The target was a YodL domain-containing protein from Eubacteriales.

Target sequence: MSQYHIYQTDAEYSFRGWQDTKSKFEINDYKNVYSGELVDMIRFNGKDIPCNTNDNEVLEDLYVKFNINRPSDFTGHSLSVSDIVEIVRKDETKYYYCDDYGWTDISSQIPKEQQ

Starting minibinder sequence: NKKIFKKFLEPLRKQALAFFNDIEKKINDDDDDDDDDDDDSKKKALRSLLVFFLRKINNLERLFEKILKQ

The predicted pose of the binder on its target:
Amino acid sequence: MSQYHIYQTDAEYSFRGWQDTKSKFEINDYKNVYSGELVDMIRFNGKDIPCNTNDNEVLEDLYVKFNINRPSDFTGHSLSVSDIVEIVRKDETKYYYCDDYGWTDISSQIPKEQQ
Amino acid sequence: NKKIFKKFLEPLRKQALAFFNDIEKKINDDDDDDDDDDDDSKKKALRSLLVFFLRKINNLERLFEKILKQ
């Protein structure tokens, strides 16, 4: 089952785009604030949006969900610039940094024992 | 101050979603289940526009929250 995890930080680079953050980035500054299954996220507003391999569509759906209708057990602020979404698929895990105008794949910056 | 900010911005997010959903419903109601590529392109463009507006609203909210922490 494909999963996602949302991480947020209070470090000084919070709310900054990746170009400003990458020299200071430290994954240990982040806390997991929510975890879920991709099937539930793709079914936005009662419409069936197929779970697929297109990570950008998944990330756009998550952005809408976590800015408009956050789950009651969500412990963080609205999904924002500097937040990280981990997408876990059968044989691959990727980490996406919420950048100023989209998402930046930062998987190469994450220690392999955490992937 | 944060109550005033939240009072104005949170309804904007919900209104944007409601507007987007209403337009998508009208597209679906005007056409049957066998949509052509033009209808799919319209729905994708509306979705991207919604996300664009939400990013702008969220950036304003986060900037305002940073100012209040000073």
């Amino acid at each position: 089952m494909s999963q996602y995890h949302i991480y947020q930080t209070d470090a000084e680079y919070s709310f900054r785009g990746w170009q400003d953050t990458k020299s200071k980035f430290e994954i240990n500054d982040y806390k997991n604030v929510y975890s879920g299954e991709l099937v539930d996220m793709i079914r936005f507003n009662g419409k069936d949006i197929p779970c697929n391999t297109n990570d950008n569509e998944v990330l756009e759906d998550l952005y809408v969900k976590f800015n408009i209708n956050r789950p009651s057990d969500f412990t963080g602020h609205s999904l924002s610039v500097s937040d990280i979404v981990e997408i876990v698929r059968k044989d691959e895990t990727k980490y996406y940094y919420c950048d100023d105008y989209g998402w930046t794949d930062i998987s190469s910056q994450i220690p392999k024992e955490q992937q | 101050n944060k109550k005033i900010f939240k009072k104005f911005l949170e309804p904007l997010r919900k209104q944007a979603l409601a507007f987007f959903n209403d337009i998508e419903k009208k597209i679906n109601d005007d056409d049957d289940d066998d949509d052509d590529d033009d209808d799919d392109s319209k729905k994708k463009a509306l979705r991207s526009l919604l996300v664009f507006f939400l990013r702008k609203i969220n950036n304003l909210e986060r900037l305002f929250e940073k100012i209040l922490k000073q």

All structures and changes in binding were computed from modelled interfaces, not measured.

## Round 1

L54F+L63M was predicted to diminish binding relative to the starting design, the initial reference. In binder helix 2, L54 had nestled against target Y63, V64 and I68, while L63 only grazed target F15. The variant could not be placed reliably, so its contacts were unknown, but phenylalanine may have been too bulky for that hydrophobic patch.

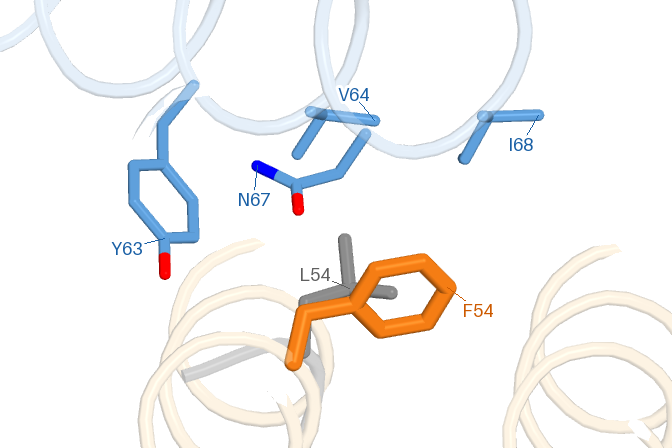
L54F with target Y63, V64, N67 and I68, showing the old side chain in gray, the new one in orange and target residues in blue. Throughout, dashed lines are the polar contacts of just the one model drawn; only those that persist from model to model count as bonds in the text.

## Round 2

L54P+L63F was predicted to be deleterious. Again, no dependable binding geometry emerged. Proline lacks leucine's reach and a backbone hydrogen-bond donor, so it plausibly disrupted both the packing and helix 2.

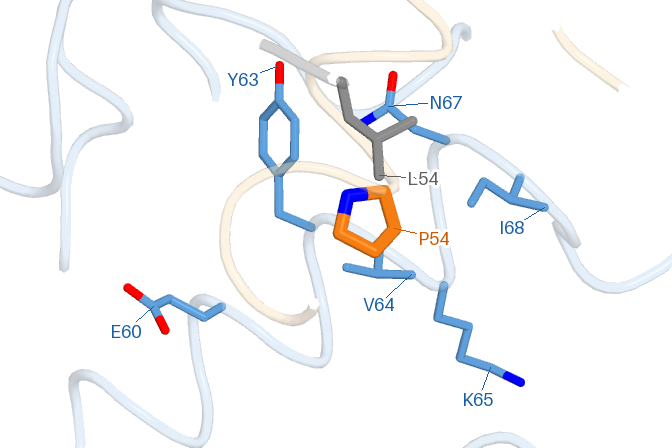
L54P, overlaid on the earlier design's pose, with target Y63, V64, N67 and I68.

## Round 3

D39V+R62Y was predicted to be neutral. Binder position 39 made no lasting target contact in either form. Farther along helix 2, R62 had rested against target F15 and S80, and tyrosine retained only the F15 contact.

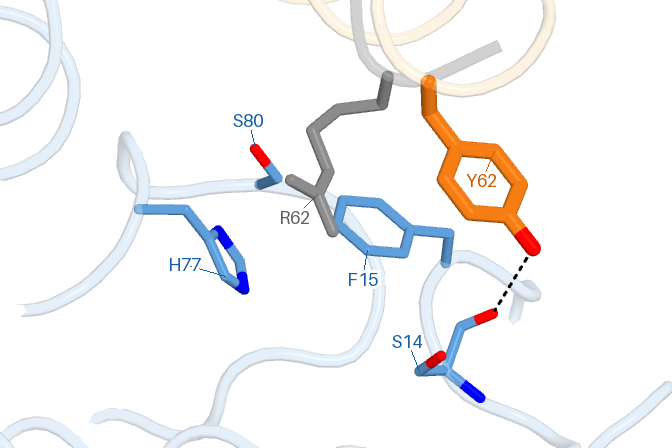
R62Y with target S14, F15, H77 and S80.

## Round 4

R47D+L63M was predicted to leave binding essentially unchanged. Reversing the charge at binder position 47 traded a salt bridge with target D61 for one with target R43, which may have compensated. Packing against target F44 persisted and was joined by binder L50, while M63 made no stable contact. That L63M was tolerated here pointed to L54F as the likelier problem in round 1.

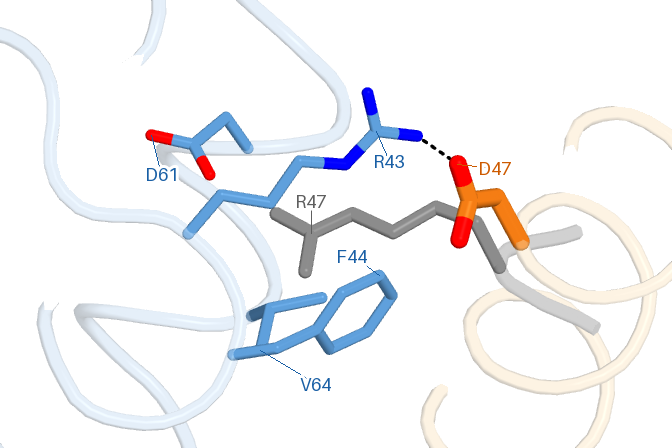
R47D with target R43, F44, D61 and V64.

## Round 5

E61D+R62M was predicted to be neutral, though with some doubt. Binder E61 had only brushed target S78, and R62 had lain against target F15 and S80. The variant's placement was too uncertain to show what replaced these contacts.

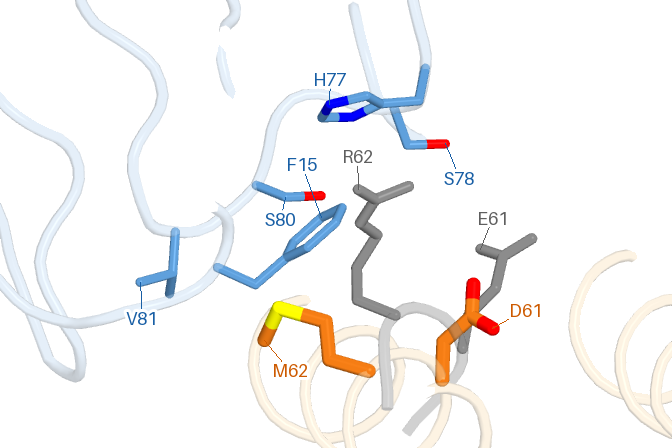
R62M and E61D with target F15, S78 and S80.

## Round 6

L9F+R55K was predicted to boost binding and became the reference. Position 9, in binder helix 1, stayed clear of the target. Like arginine, K55 packed against target Y63 and hydrogen-bonded to the backbone of target D99 and G102, but its other packing partner was target V81 instead of G102.

Nearby, binder S48 gained a hydrogen bond to target E60, and binder V51 and F52 met target Y63 and Y101, respectively. Lysine's smaller tip may have let helix 2 seat better, although L9F could also have contributed.

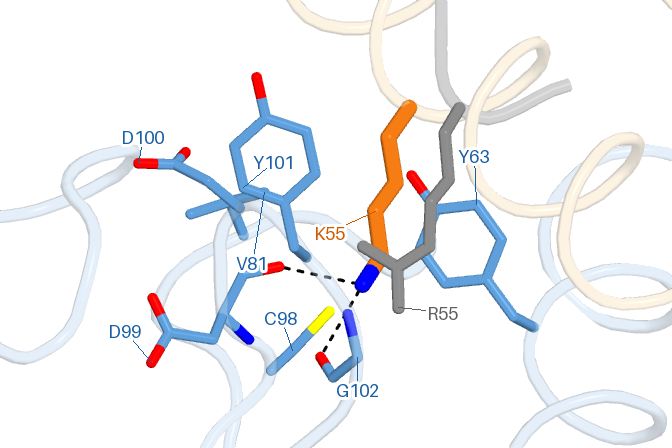
R55K with target Y63, V81, D99, Y101 and G102.

## Round 7

L50F+R62T was predicted to be neutral. Binder L50 had made only glancing contact with target V64, whereas phenylalanine spread across target F44, V64 and I68. T62 stayed against target F15. Binder R13 lost its hydrogen bond to the target N67 backbone, possibly offsetting the added packing.

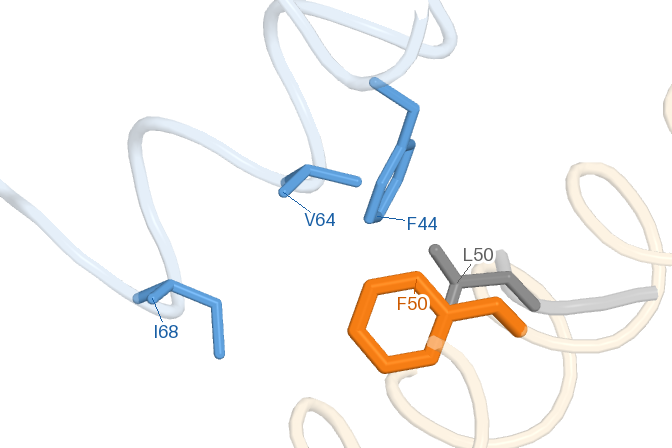
L50F with target F44, V64 and I68.

## Round 8

N58D+R62Y was predicted to have little effect on binding. In helix 2, D58 kept the hydrogen bond to target S80 but lost that to the target L79 backbone, consistent with aspartate lacking the amide donor. Y62 remained against target F15. Binder R47 gained packing with target V64, while binder R13 lost its bond to the target N67 backbone.

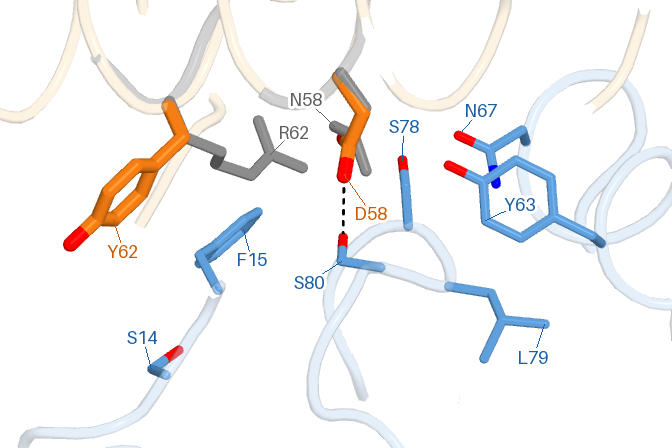
N58D and R62Y with target F15, Y63, N67, L79 and S80.

## Round 9

L17Y+D40H was predicted to be beneficial, and both mutations were carried forward. In helix 1, L17 had reached target I68, and the larger tyrosine covered target V64 as well. Binder position 40 had no persistent contact before or after. Broader hydrophobic coverage was thus the likelier cause, despite loss of the bond between binder R13 and the target N67 backbone.

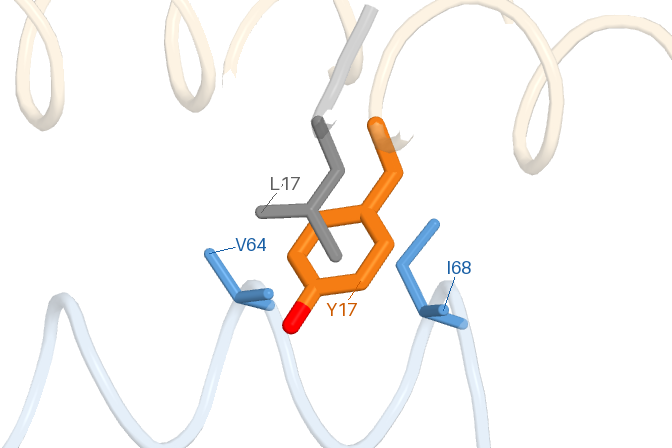
L17Y with target V64 and I68.

## Round 10

K14V+K55Q was predicted to diminish binding. Position 14 in helix 1 only skimmed target I68 either way. Q55 packed against target Y63 and formed a backbone hydrogen bond with it, but lost target V81 and the bonds to target D99 and G102. The shorter, uncharged side chain probably suited this acidic loop less well.

Binder N58 also switched its hydrogen bond from target S80 to S78, and binder N59 and R62 gained packing with target V81 and S80, respectively.

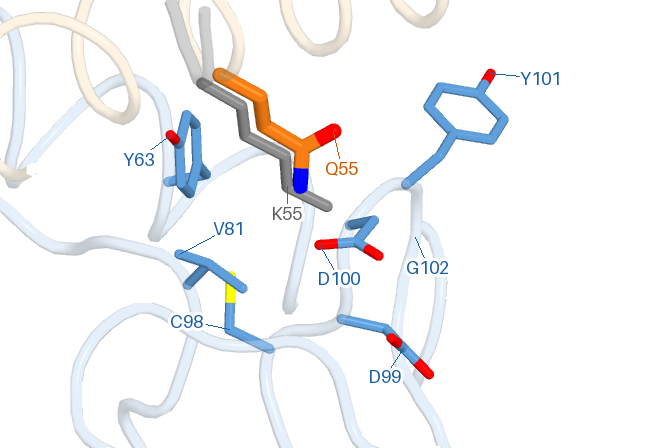
K55Q with target Y63, V81, D99 and G102.

## Round 11

E10T+N58I was predicted to be strongly deleterious. Binder E10, in helix 1, had formed a salt bridge with target R70. Binder N58 had hydrogen-bonded to target Y63, N67 and S80 and to the L79 backbone. The variant had no reliable pose, but isoleucine's side chain cannot make such bonds, making it a plausible cause alongside the removal of E10's charge.

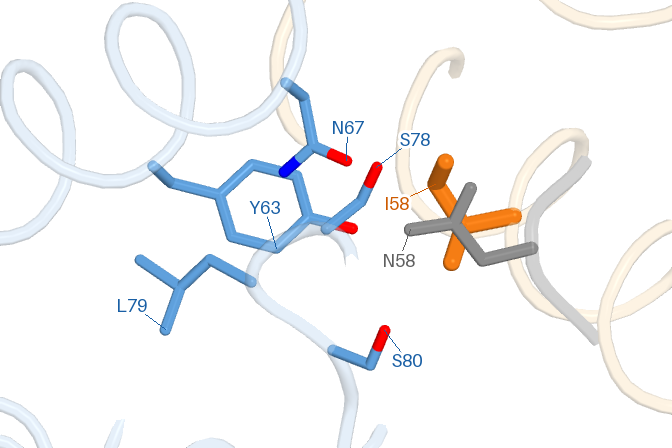
N58I with target Y63, N67, L79 and S80.

## Round 12

E10Q+R62Y was predicted to boost binding, giving a new reference. Binder Q10 replaced the salt bridge to target R70 with hydrogen bonds to the backbone of target N67 and I68, which an amide can donate. A like-charge encounter between binder R13 and target R70 disappeared, and Y62 kept the contact with target F15. The neutral pairs containing R62Y in rounds 3 and 8 suggested that E10Q mattered more, though it was not tested alone.

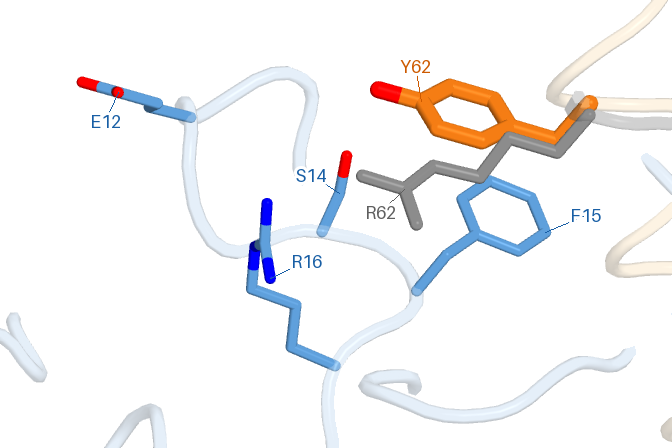
R62Y with target S14, F15 and R16.

## Round 13

K55R+Y62F was predicted to diminish binding sharply. Binder R55 kept target Y63 and the backbone bonds to target D99 and G102, but packed against G102 instead of V81. F62 still met target F15, and binder L54 gained contact with target V64. These modest shifts did not explain the size of the effect.

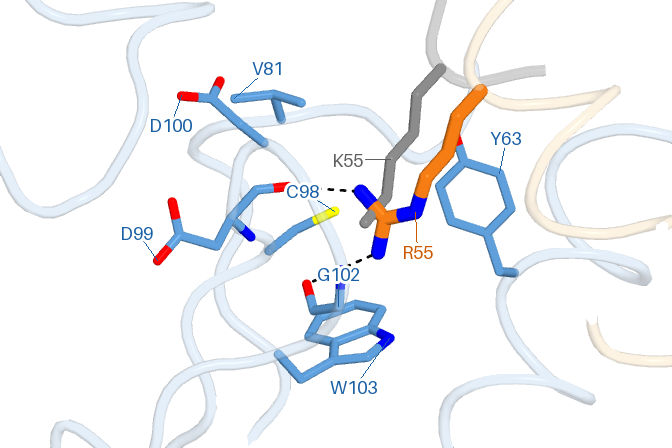
K55R with target Y63, V81, D99 and G102.

## Round 14

F52Q+K55R was predicted to be highly deleterious. In helix 2, Q52 lost phenylalanine's aromatic packing against target Y101. Binder R55 again gave up target V81, and binder L54 again gained target V64. Together with rounds 6 and 13, this suggested that lysine fitted position 55 better than arginine, although a second mutation was always present.

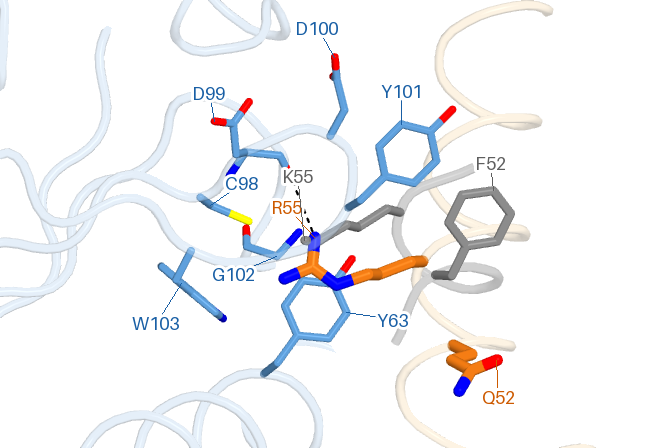
K55R and F52Q with target Y63, D99, Y101 and G102.

## Round 15

F8I+R47I was predicted to be beneficial and became the reference. Position 8 in helix 1 had no sustained target contact in either form. Binder I47 gave up the salt bridge to target D61 and only lightly touched target E60, D61 and V64. Binder K44 gained packing against target E57, and binder K6 against target R70 despite their like charges. The contacts did not clearly account for the improvement.

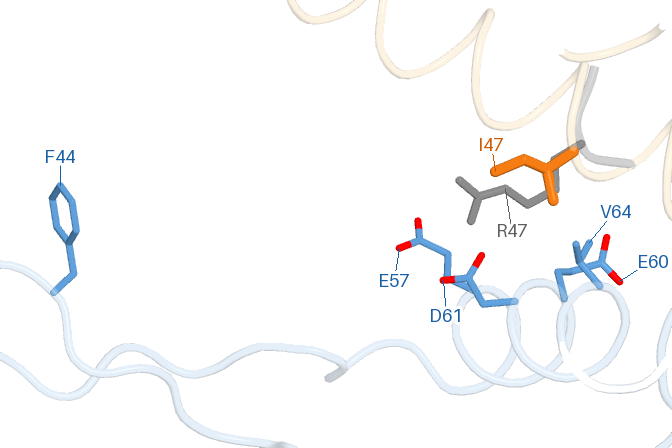
R47I with target E57, E60, D61 and V64.

## Round 16

K3E+K44S was predicted to be neutral, so the reference was retained. Binder position 3 remained out of contact. Binder S44 exchanged lysine's packing and salt bridge with target E57 for a hydrogen bond to target R43. Binder Y17, F20 and N21 gained packing against target F44, perhaps compensating, while binder K6 lost its packing against target R70.

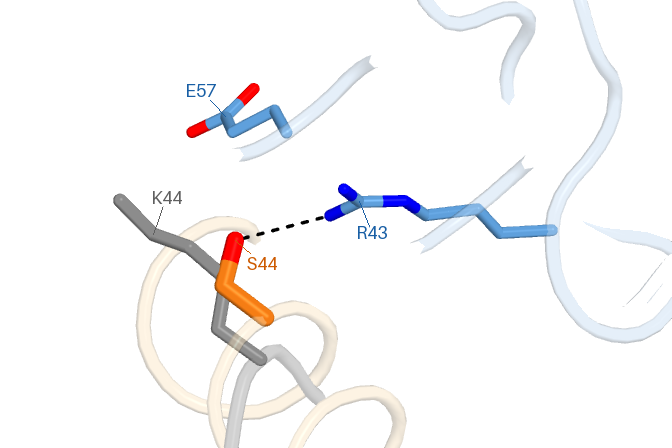
K44S with target R43 and E57.

## Final design and target preferences

The best design came from round 15 and carried F8I+L9F+E10Q+L17Y+D40H+R47I+R55K+R62Y. It had a confidently modelled interface and was predicted to bind far better than the starting design.

Final sequence: NKKIFKKIFQPLRKQAYAFFNDIEKKINDDDDDDDDDDDHSKKKALISLLVFFLKKINNLEYLFEKILKQ

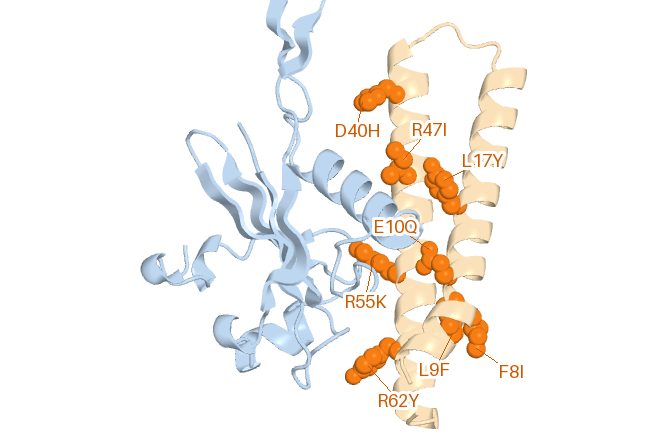
The final complex, with the target in pale blue, the binder in pale orange and side chains that differ from the start as orange spheres.

The predictions favored hydrophobic coverage of the target helix bearing Y63, V64 and I68, supplied by binder Y17, L50, V51 and L54, with binder F52 against target Y101. They also favored well-placed hydrogen-bond donors: lysine at binder position 55 for the target D99 and G102 backbone, asparagine at 58 for target Y63, N67, L79 and S80, and glutamine at 10 for the target N67 backbone. Aspartate was tolerated at 58, and several side chains served at 62 against target F15. Salt bridges from binder positions 10, 44 and 47 appeared replaceable.

As inferred from paired mutations, the binder substitutions to avoid were phenylalanine or proline at 54, arginine or glutamine at 55, isoleucine at 58 and, less certainly, glutamine at 52.